The starting design was a 93-residue minibinder that rested its first and third helices against an HMA domain-containing protein from Tumebacillus. All structures and binding effects described here were inferred by computation, not observed in experiments.

Target sequence: MAIHKLFVKGMSHPGDCEKIGHALRQVFGIQEVTINYHDAEVTVSYDERAASLHDFQQAIDDCGFQATAE

Starting design: SPAEAEAALAGFRLQMRQVNIVLSDALDRLNNPGEGSISLEEFEEVQKQQKERMKEIAAELKIAVAELREQGLLEDAQETQDFLEALLENIAQ

Co-folded model of the target and the binder:
Amino acid sequence: MAIHKLFVKGMSHPGDCEKIGHALRQVFGIQEVTINYHDAEVTVSYDERAASLHDFQQAIDDCGFQATAE
Amino acid sequence: SPAEAEAALAGFRLQMRQVNIVLSDALDRLNNPGEGSISLEEFEEVQKQQKERMKEIAAELKIAVAELREQGLLEDAQETQDFLEALLENIAQ
């Protein structure tokens, strides 16, 4: 199991958190998603056999935001 | 080649994300009354269809692992095997 924090550019609306959370929960291997709107941060807990950090970055990119790893 | 192995695994990951998208959409339709809503029986049929799709993906992964091992791409084979094991555990739930 792995835990990683991502910094998300472009989270300017509360609905953005819902959109990003929904997209991250589609990645196979996801366990938990925590979003800190105030810090523009997302934490993912996941099965590293199933997913890599790149998969979560791609899911965020696909919904119109930009993710960087801390 | 290692690049082809990496691309193939990324393809399997994308297929599983698509499975989760279908299941998530069906769950939303189950939980939201109105036009486009579905019954519990319809939701369970979607789950059954997606479980069959996951078993097909697992079968393809087994072939991919064997091919990677035959090619001597042991790190790629191990990564693909790890993904297969995560998928089989998910199917068993």

Binder residues M16, F83, L87 and N90 gathered around target F28. On helix 1, R13 hydrogen-bonded to the backbone of target A50 and paired with target D55, R17 formed a salt bridge with target D62, and N20 and I21 met target Q26. On helix 3, D82, A86 and E89 contacted target R49. Below, target residues are labelled as such, and all others belong to the binder.

The first design combined F83Y and E89D. F83 had lain against target F28 and A50, and E89 had paired with target R49. The modelled interaction became much weaker, with no reliable pose, so the start remained the running best. The added hydroxyl may have suited the nonpolar contact poorly, or the shorter acid may have fallen short of the arginine.

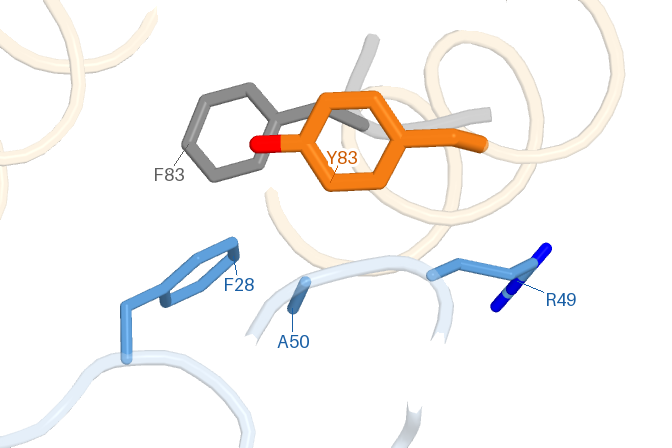
F83Y overlaid on the earlier pose near target F28, R49 and A50, with the old side chain gray, the new one orange and target residues blue. The close-ups each come from a single predicted structure, whose polar contacts are dashed; a bond that most other predictions lack is treated as absent in the text.

Next came A10S and L30A, at helix 1 positions with no persistent target contact. The modelled interaction grew stronger, and both mutations entered the running best. Neither new residue engaged the target, so the contacts did not explain the gain.

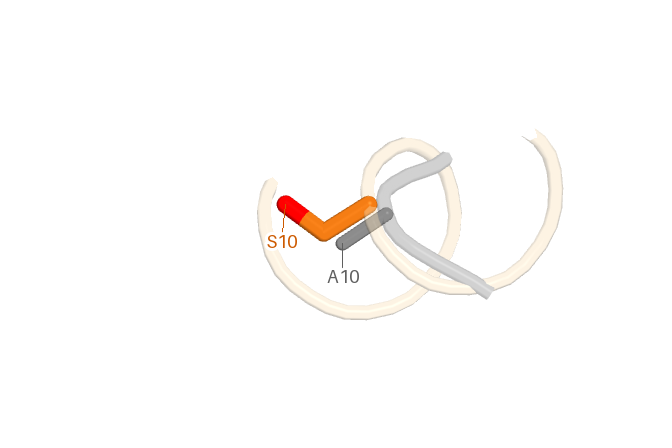
A10S, with no target residue close enough to draw.

F43Y changed a helix 2 residue that did not engage the target, while E85D shortened an acid that grazed target R49. The modelled interaction was about the same, and neither was kept. Y43 stayed off the interface and D85 still only grazed the arginine, consistent with peripheral roles.

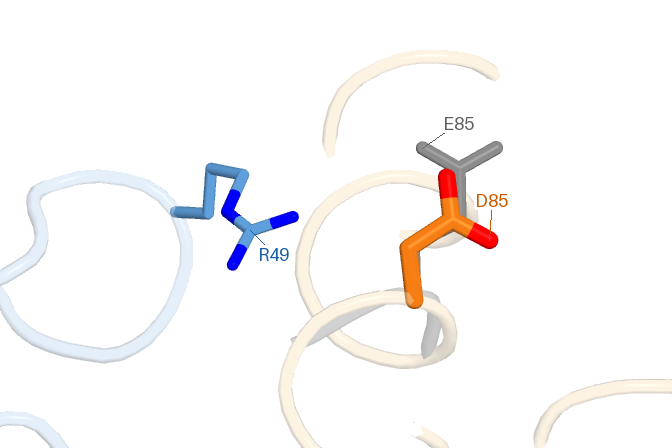
E85D beside target R49.

R17I was paired with N20H. R17 had lain along target Q26, V27 and A59 and paired with target D62, while N20 had hydrogen-bonded to the backbone of target Q26. The modelled interaction weakened sharply, and no dependable pose emerged. Isoleucine cannot form the salt bridge, and histidine may not have reproduced the hydrogen bond.

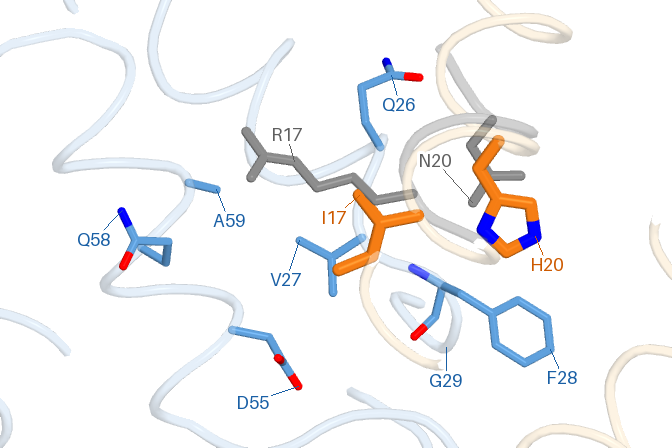
R17I and N20H overlaid on the earlier pose, near target Q26, V27, F28 and A59.

N20D altered that same partner of target Q26, and D28R reversed a charge that brushed target H22. The result was a far weaker modelled interaction with an uncertain placement. Unlike asparagine, aspartate has no side-chain hydrogen-bond donor, which could have mattered, although D28R may also have contributed.

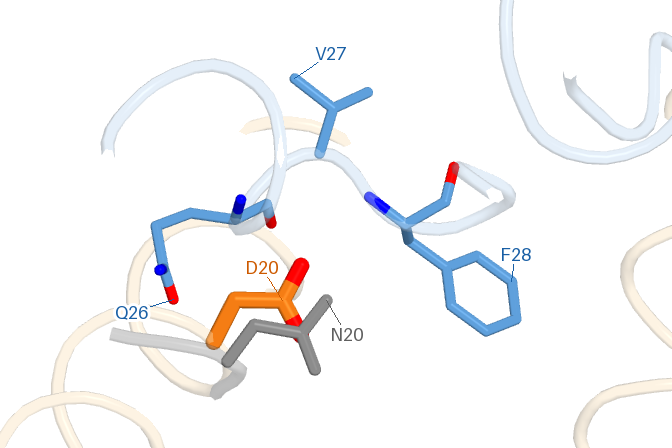
N20D overlaid on the earlier pose, near target Q26, V27 and F28.

G11S on helix 1 and L61A on helix 2 replaced residues without lasting target contacts. This design strengthened the modelled interaction and became the running best. Neither new residue engaged the target, but R13 gained packing against target A50. Serine is less flexible than glycine and may have steadied the helix near R13, though its effect was not separated from that of L61A.

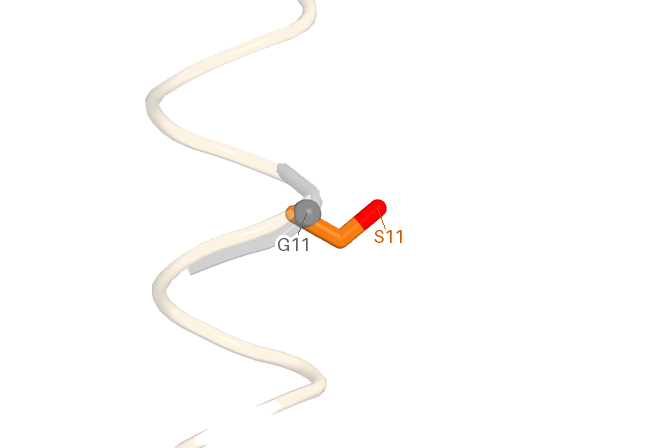
G11S, with no target residue within drawing range.

R13E was combined with F83Y. R13 had hydrogen-bonded to the backbone of target A50 and rested on target A50 and A51, while F83 had contacted target F28 and A50. The modelled interaction became far weaker, leaving no trustworthy pose. Glutamate lacks arginine's donors and would bring negative charge near target D55, but the tyrosine was also a possible cause.

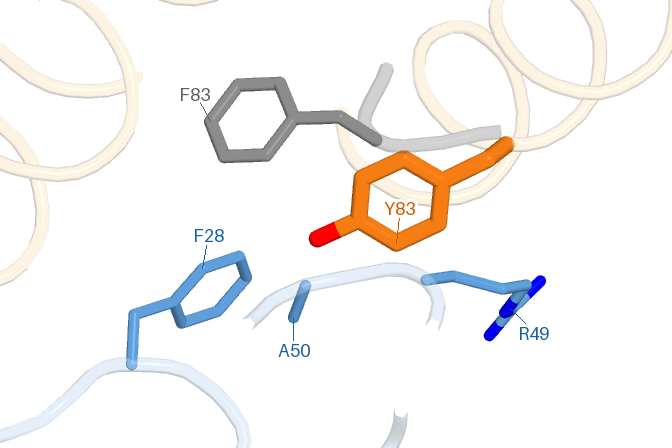
F83Y overlaid on the earlier pose, near target F28, R49 and A50.

Q47K changed a helix 2 residue with no regular target contact, and A86F enlarged one that touched target F28 and R49. The modelled interaction held roughly steady, and neither was retained. F86 additionally reached target G29, D47 and A50, but F83 lost its contact with target A50, suggesting that one ring's gain offset the other's loss.

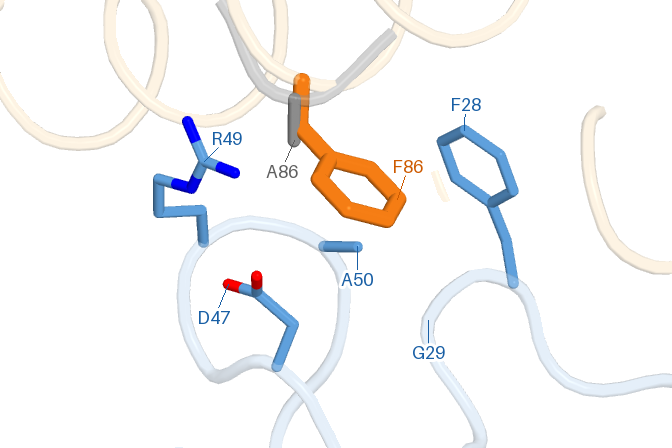
A86F among target F28, G29, D47, R49 and A50.

A86F, at the position beside target F28 and R49, was then paired with L40R, which lay off the interface. The modelled interaction was essentially unchanged, so the running best stood. R40 found no stable partner, and F86 again took over target A50 from F83. The wider contact seemed to bring no net benefit.

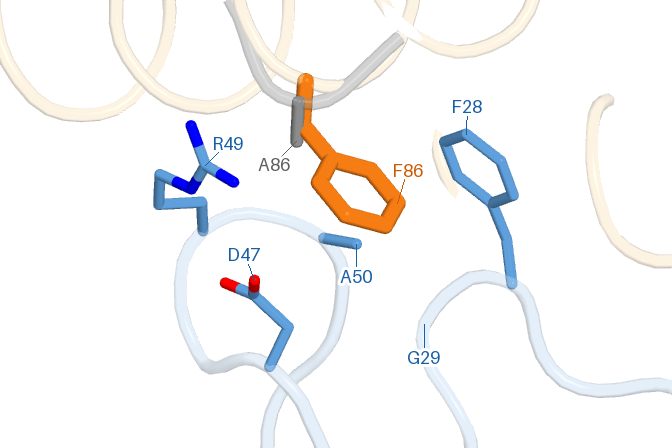
A86F, from the design with L40R, among target F28, G29, D47, R49 and A50.

R17I and F83W replaced the partner of target D62 and the ring against target F28 and A50. The modelled interaction was greatly weakened. I17 only skimmed target Q26, V27 and F28. W83 kept its packing and hydrogen-bonded to the backbone of target A50, while R13 lost its own bond there and its packing. The larger ring may have displaced R13, compounding the loss of the salt bridge.

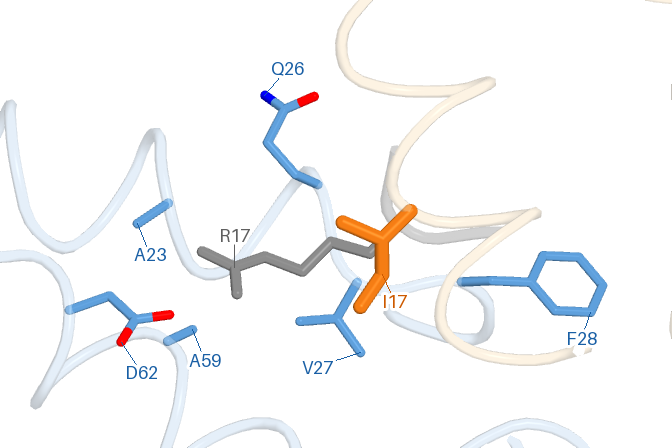
R17I near target Q26, V27, F28, A59 and D62.

Another design joined F83W, at the contact with target F28 and A50, to S24H, where serine had lightly touched target H22 and Q26. A much weaker modelled interaction followed, without a credible pose. Either larger side chain could have crowded the interface.

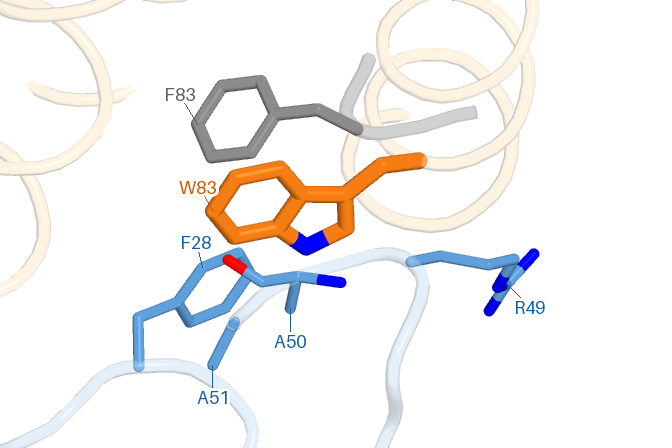
F83W overlaid on the earlier pose, near target F28, R49, A50 and A51.

R13M and I21R changed the residues against target A50 and Q26, respectively. The modelled interaction weakened greatly, and the binder could not be placed reliably. Methionine cannot supply arginine's hydrogen bond, and a long, charged residue may have fitted poorly in place of I21.

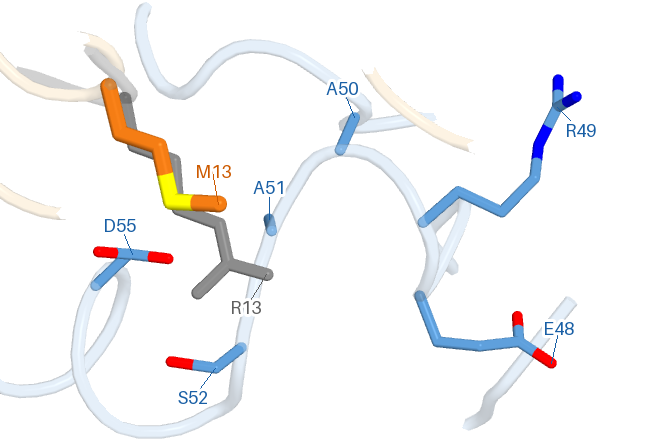
R13M overlaid on the earlier pose, near target A50, A51 and D55.

A30L restored the original leucine away from the interface, and N90S shortened a residue against target F28. The modelled interaction came out far weaker. The pose shifted, although S90 still touched target F28 and L30 still made no lasting target contact. These contacts did not reveal which mutation was responsible.

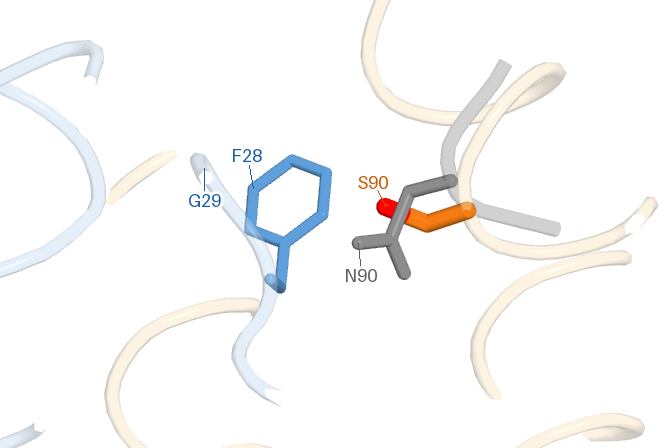
N90S near target F28 and G29, with the old binder overlaid on the new pose.

R13V and M16F altered the hydrogen-bond partner of target A50 and a methionine against target F28. The modelled interaction was much weaker, with no well-defined pose. Valine lacks arginine's reach and donors, and a rigid ring may have fitted less readily than flexible methionine.

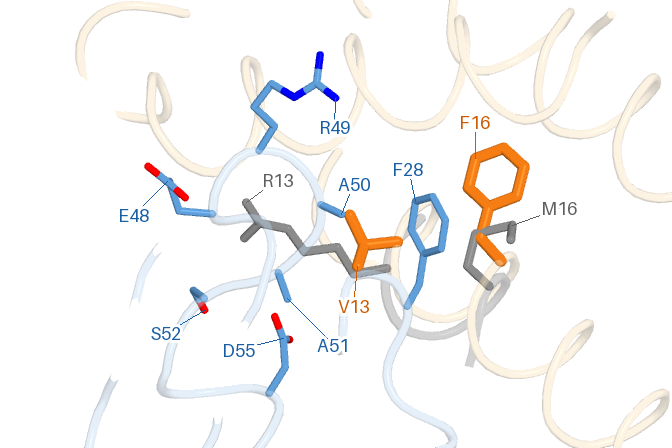
R13V and M16F overlaid on the earlier pose, near target F28, A50 and A51.

R13F, at the contact with target A50 and A51, accompanied D82R, where aspartate had rested against target R49. This pair left the modelled interaction far weaker and the pose unresolved. Phenylalanine cannot donate the hydrogen bond, and R82 would probably repel the target arginine.

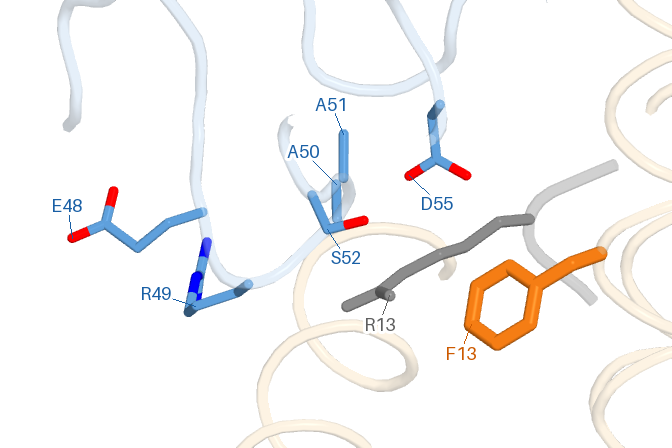
R13F overlaid on the earlier pose, near target R49, A50, A51 and D55.

R17A truncated the partner of target D62, while A86W enlarged the residue beside target F28 and R49. The modelled interaction weakened drastically, and no convincing pose was found. Loss of the salt bridge was a plausible cause, as was tryptophan's bulk, even though phenylalanine had been accommodated there.

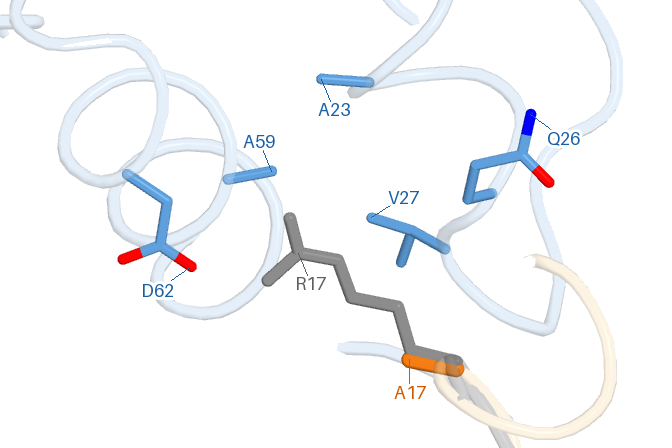
R17A overlaid on the earlier pose, near target Q26, V27, A59 and D62.

R17F and L87R replaced residues that had contacted target D62 and F28, respectively. The modelled interaction became much weaker, without a settled pose. Each reversed the local chemistry, putting a nonpolar ring by an acid and a charge in a hydrophobic cluster, and either could have been costly.

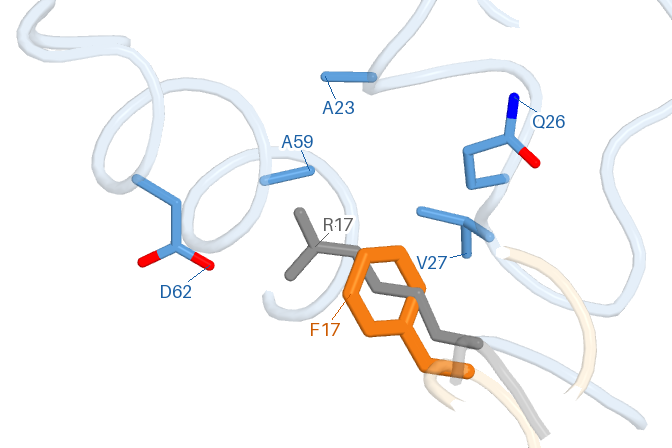
R17F overlaid on the earlier pose, near target Q26, V27, A59 and D62.

R13A and M16I shortened the side chains against target A50 and F28. The modelled interaction was far weaker. The binder adopted a different pose, with A13 against target R49 and I16 against target F28 and A50. The original side chains may have helped to fix its orientation.

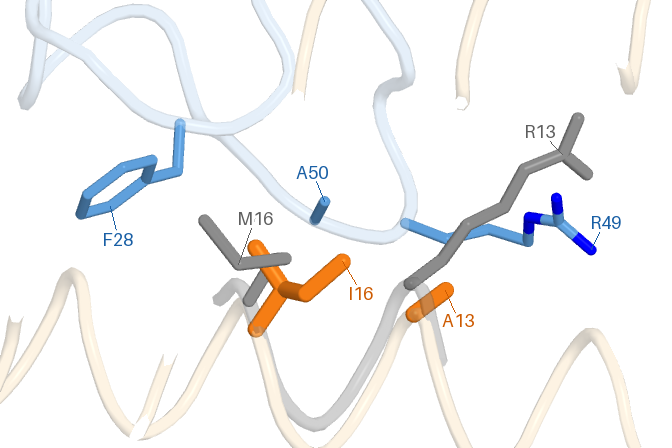
R13A and M16I near target F28, R49 and A50, with the old binder overlaid on the new pose.

D82S and F83V trimmed an acid beside target R49 and the ring against target F28 and A50. The modelled interaction weakened substantially, and no pose could be assigned with confidence. Serine gave up a complementary charge, and valine was probably too small to replace the ring.

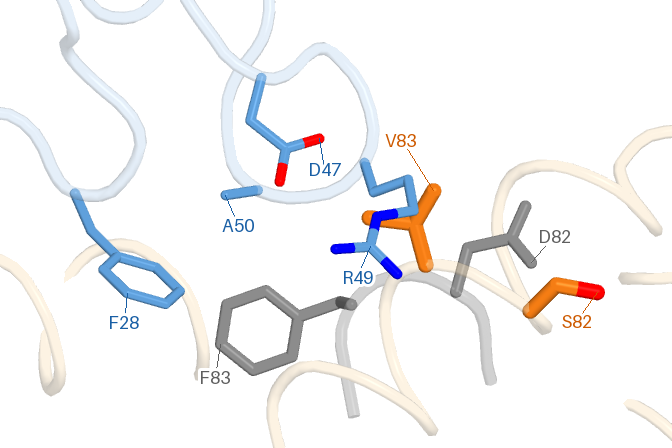
D82S and F83V overlaid on the earlier pose, near target F28, D47, R49 and A50.

The best design overall carried A10S, G11S, L30A and L61A. Its modelled interaction was far stronger than that of the start, and its interface was predicted with confidence.

Final design: SPAEAEAALSSFRLQMRQVNIVLSDALDRANNPGEGSISLEEFEEVQKQQKERMKEIAAEAKIAVAELREQGLLEDAQETQDFLEALLENIAQ

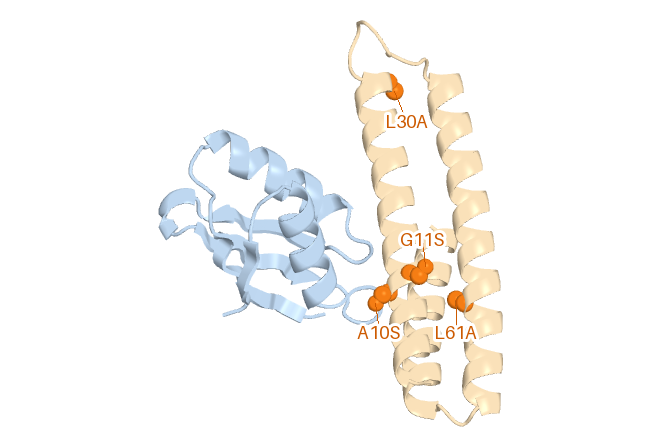
The final complex, with the target pale blue, the binder pale orange and side chains that differ from the start as orange spheres.

The predictions favored a binder that surrounded target F28 with nonpolar M16, F83 and L87, bordered by A86 and N90. They favored long, positive side chains at R13, to hydrogen-bond with the backbone of target A50, and at R17, to pair with target D62. Target Q26 was suited by the neutral amide of N20 and nonpolar I21, and target R49 by acidic D82 and E89. Replacing either arginine, resizing F83, substituting N20 or placing positive charge at positions 82 or 87 always accompanied a much weaker modelled interaction, although paired mutations left individual contributions uncertain. A ring at position 86 offered no predicted advantage. The predicted gains came from keeping the contacting residues and introducing serine and alanine outside the interface.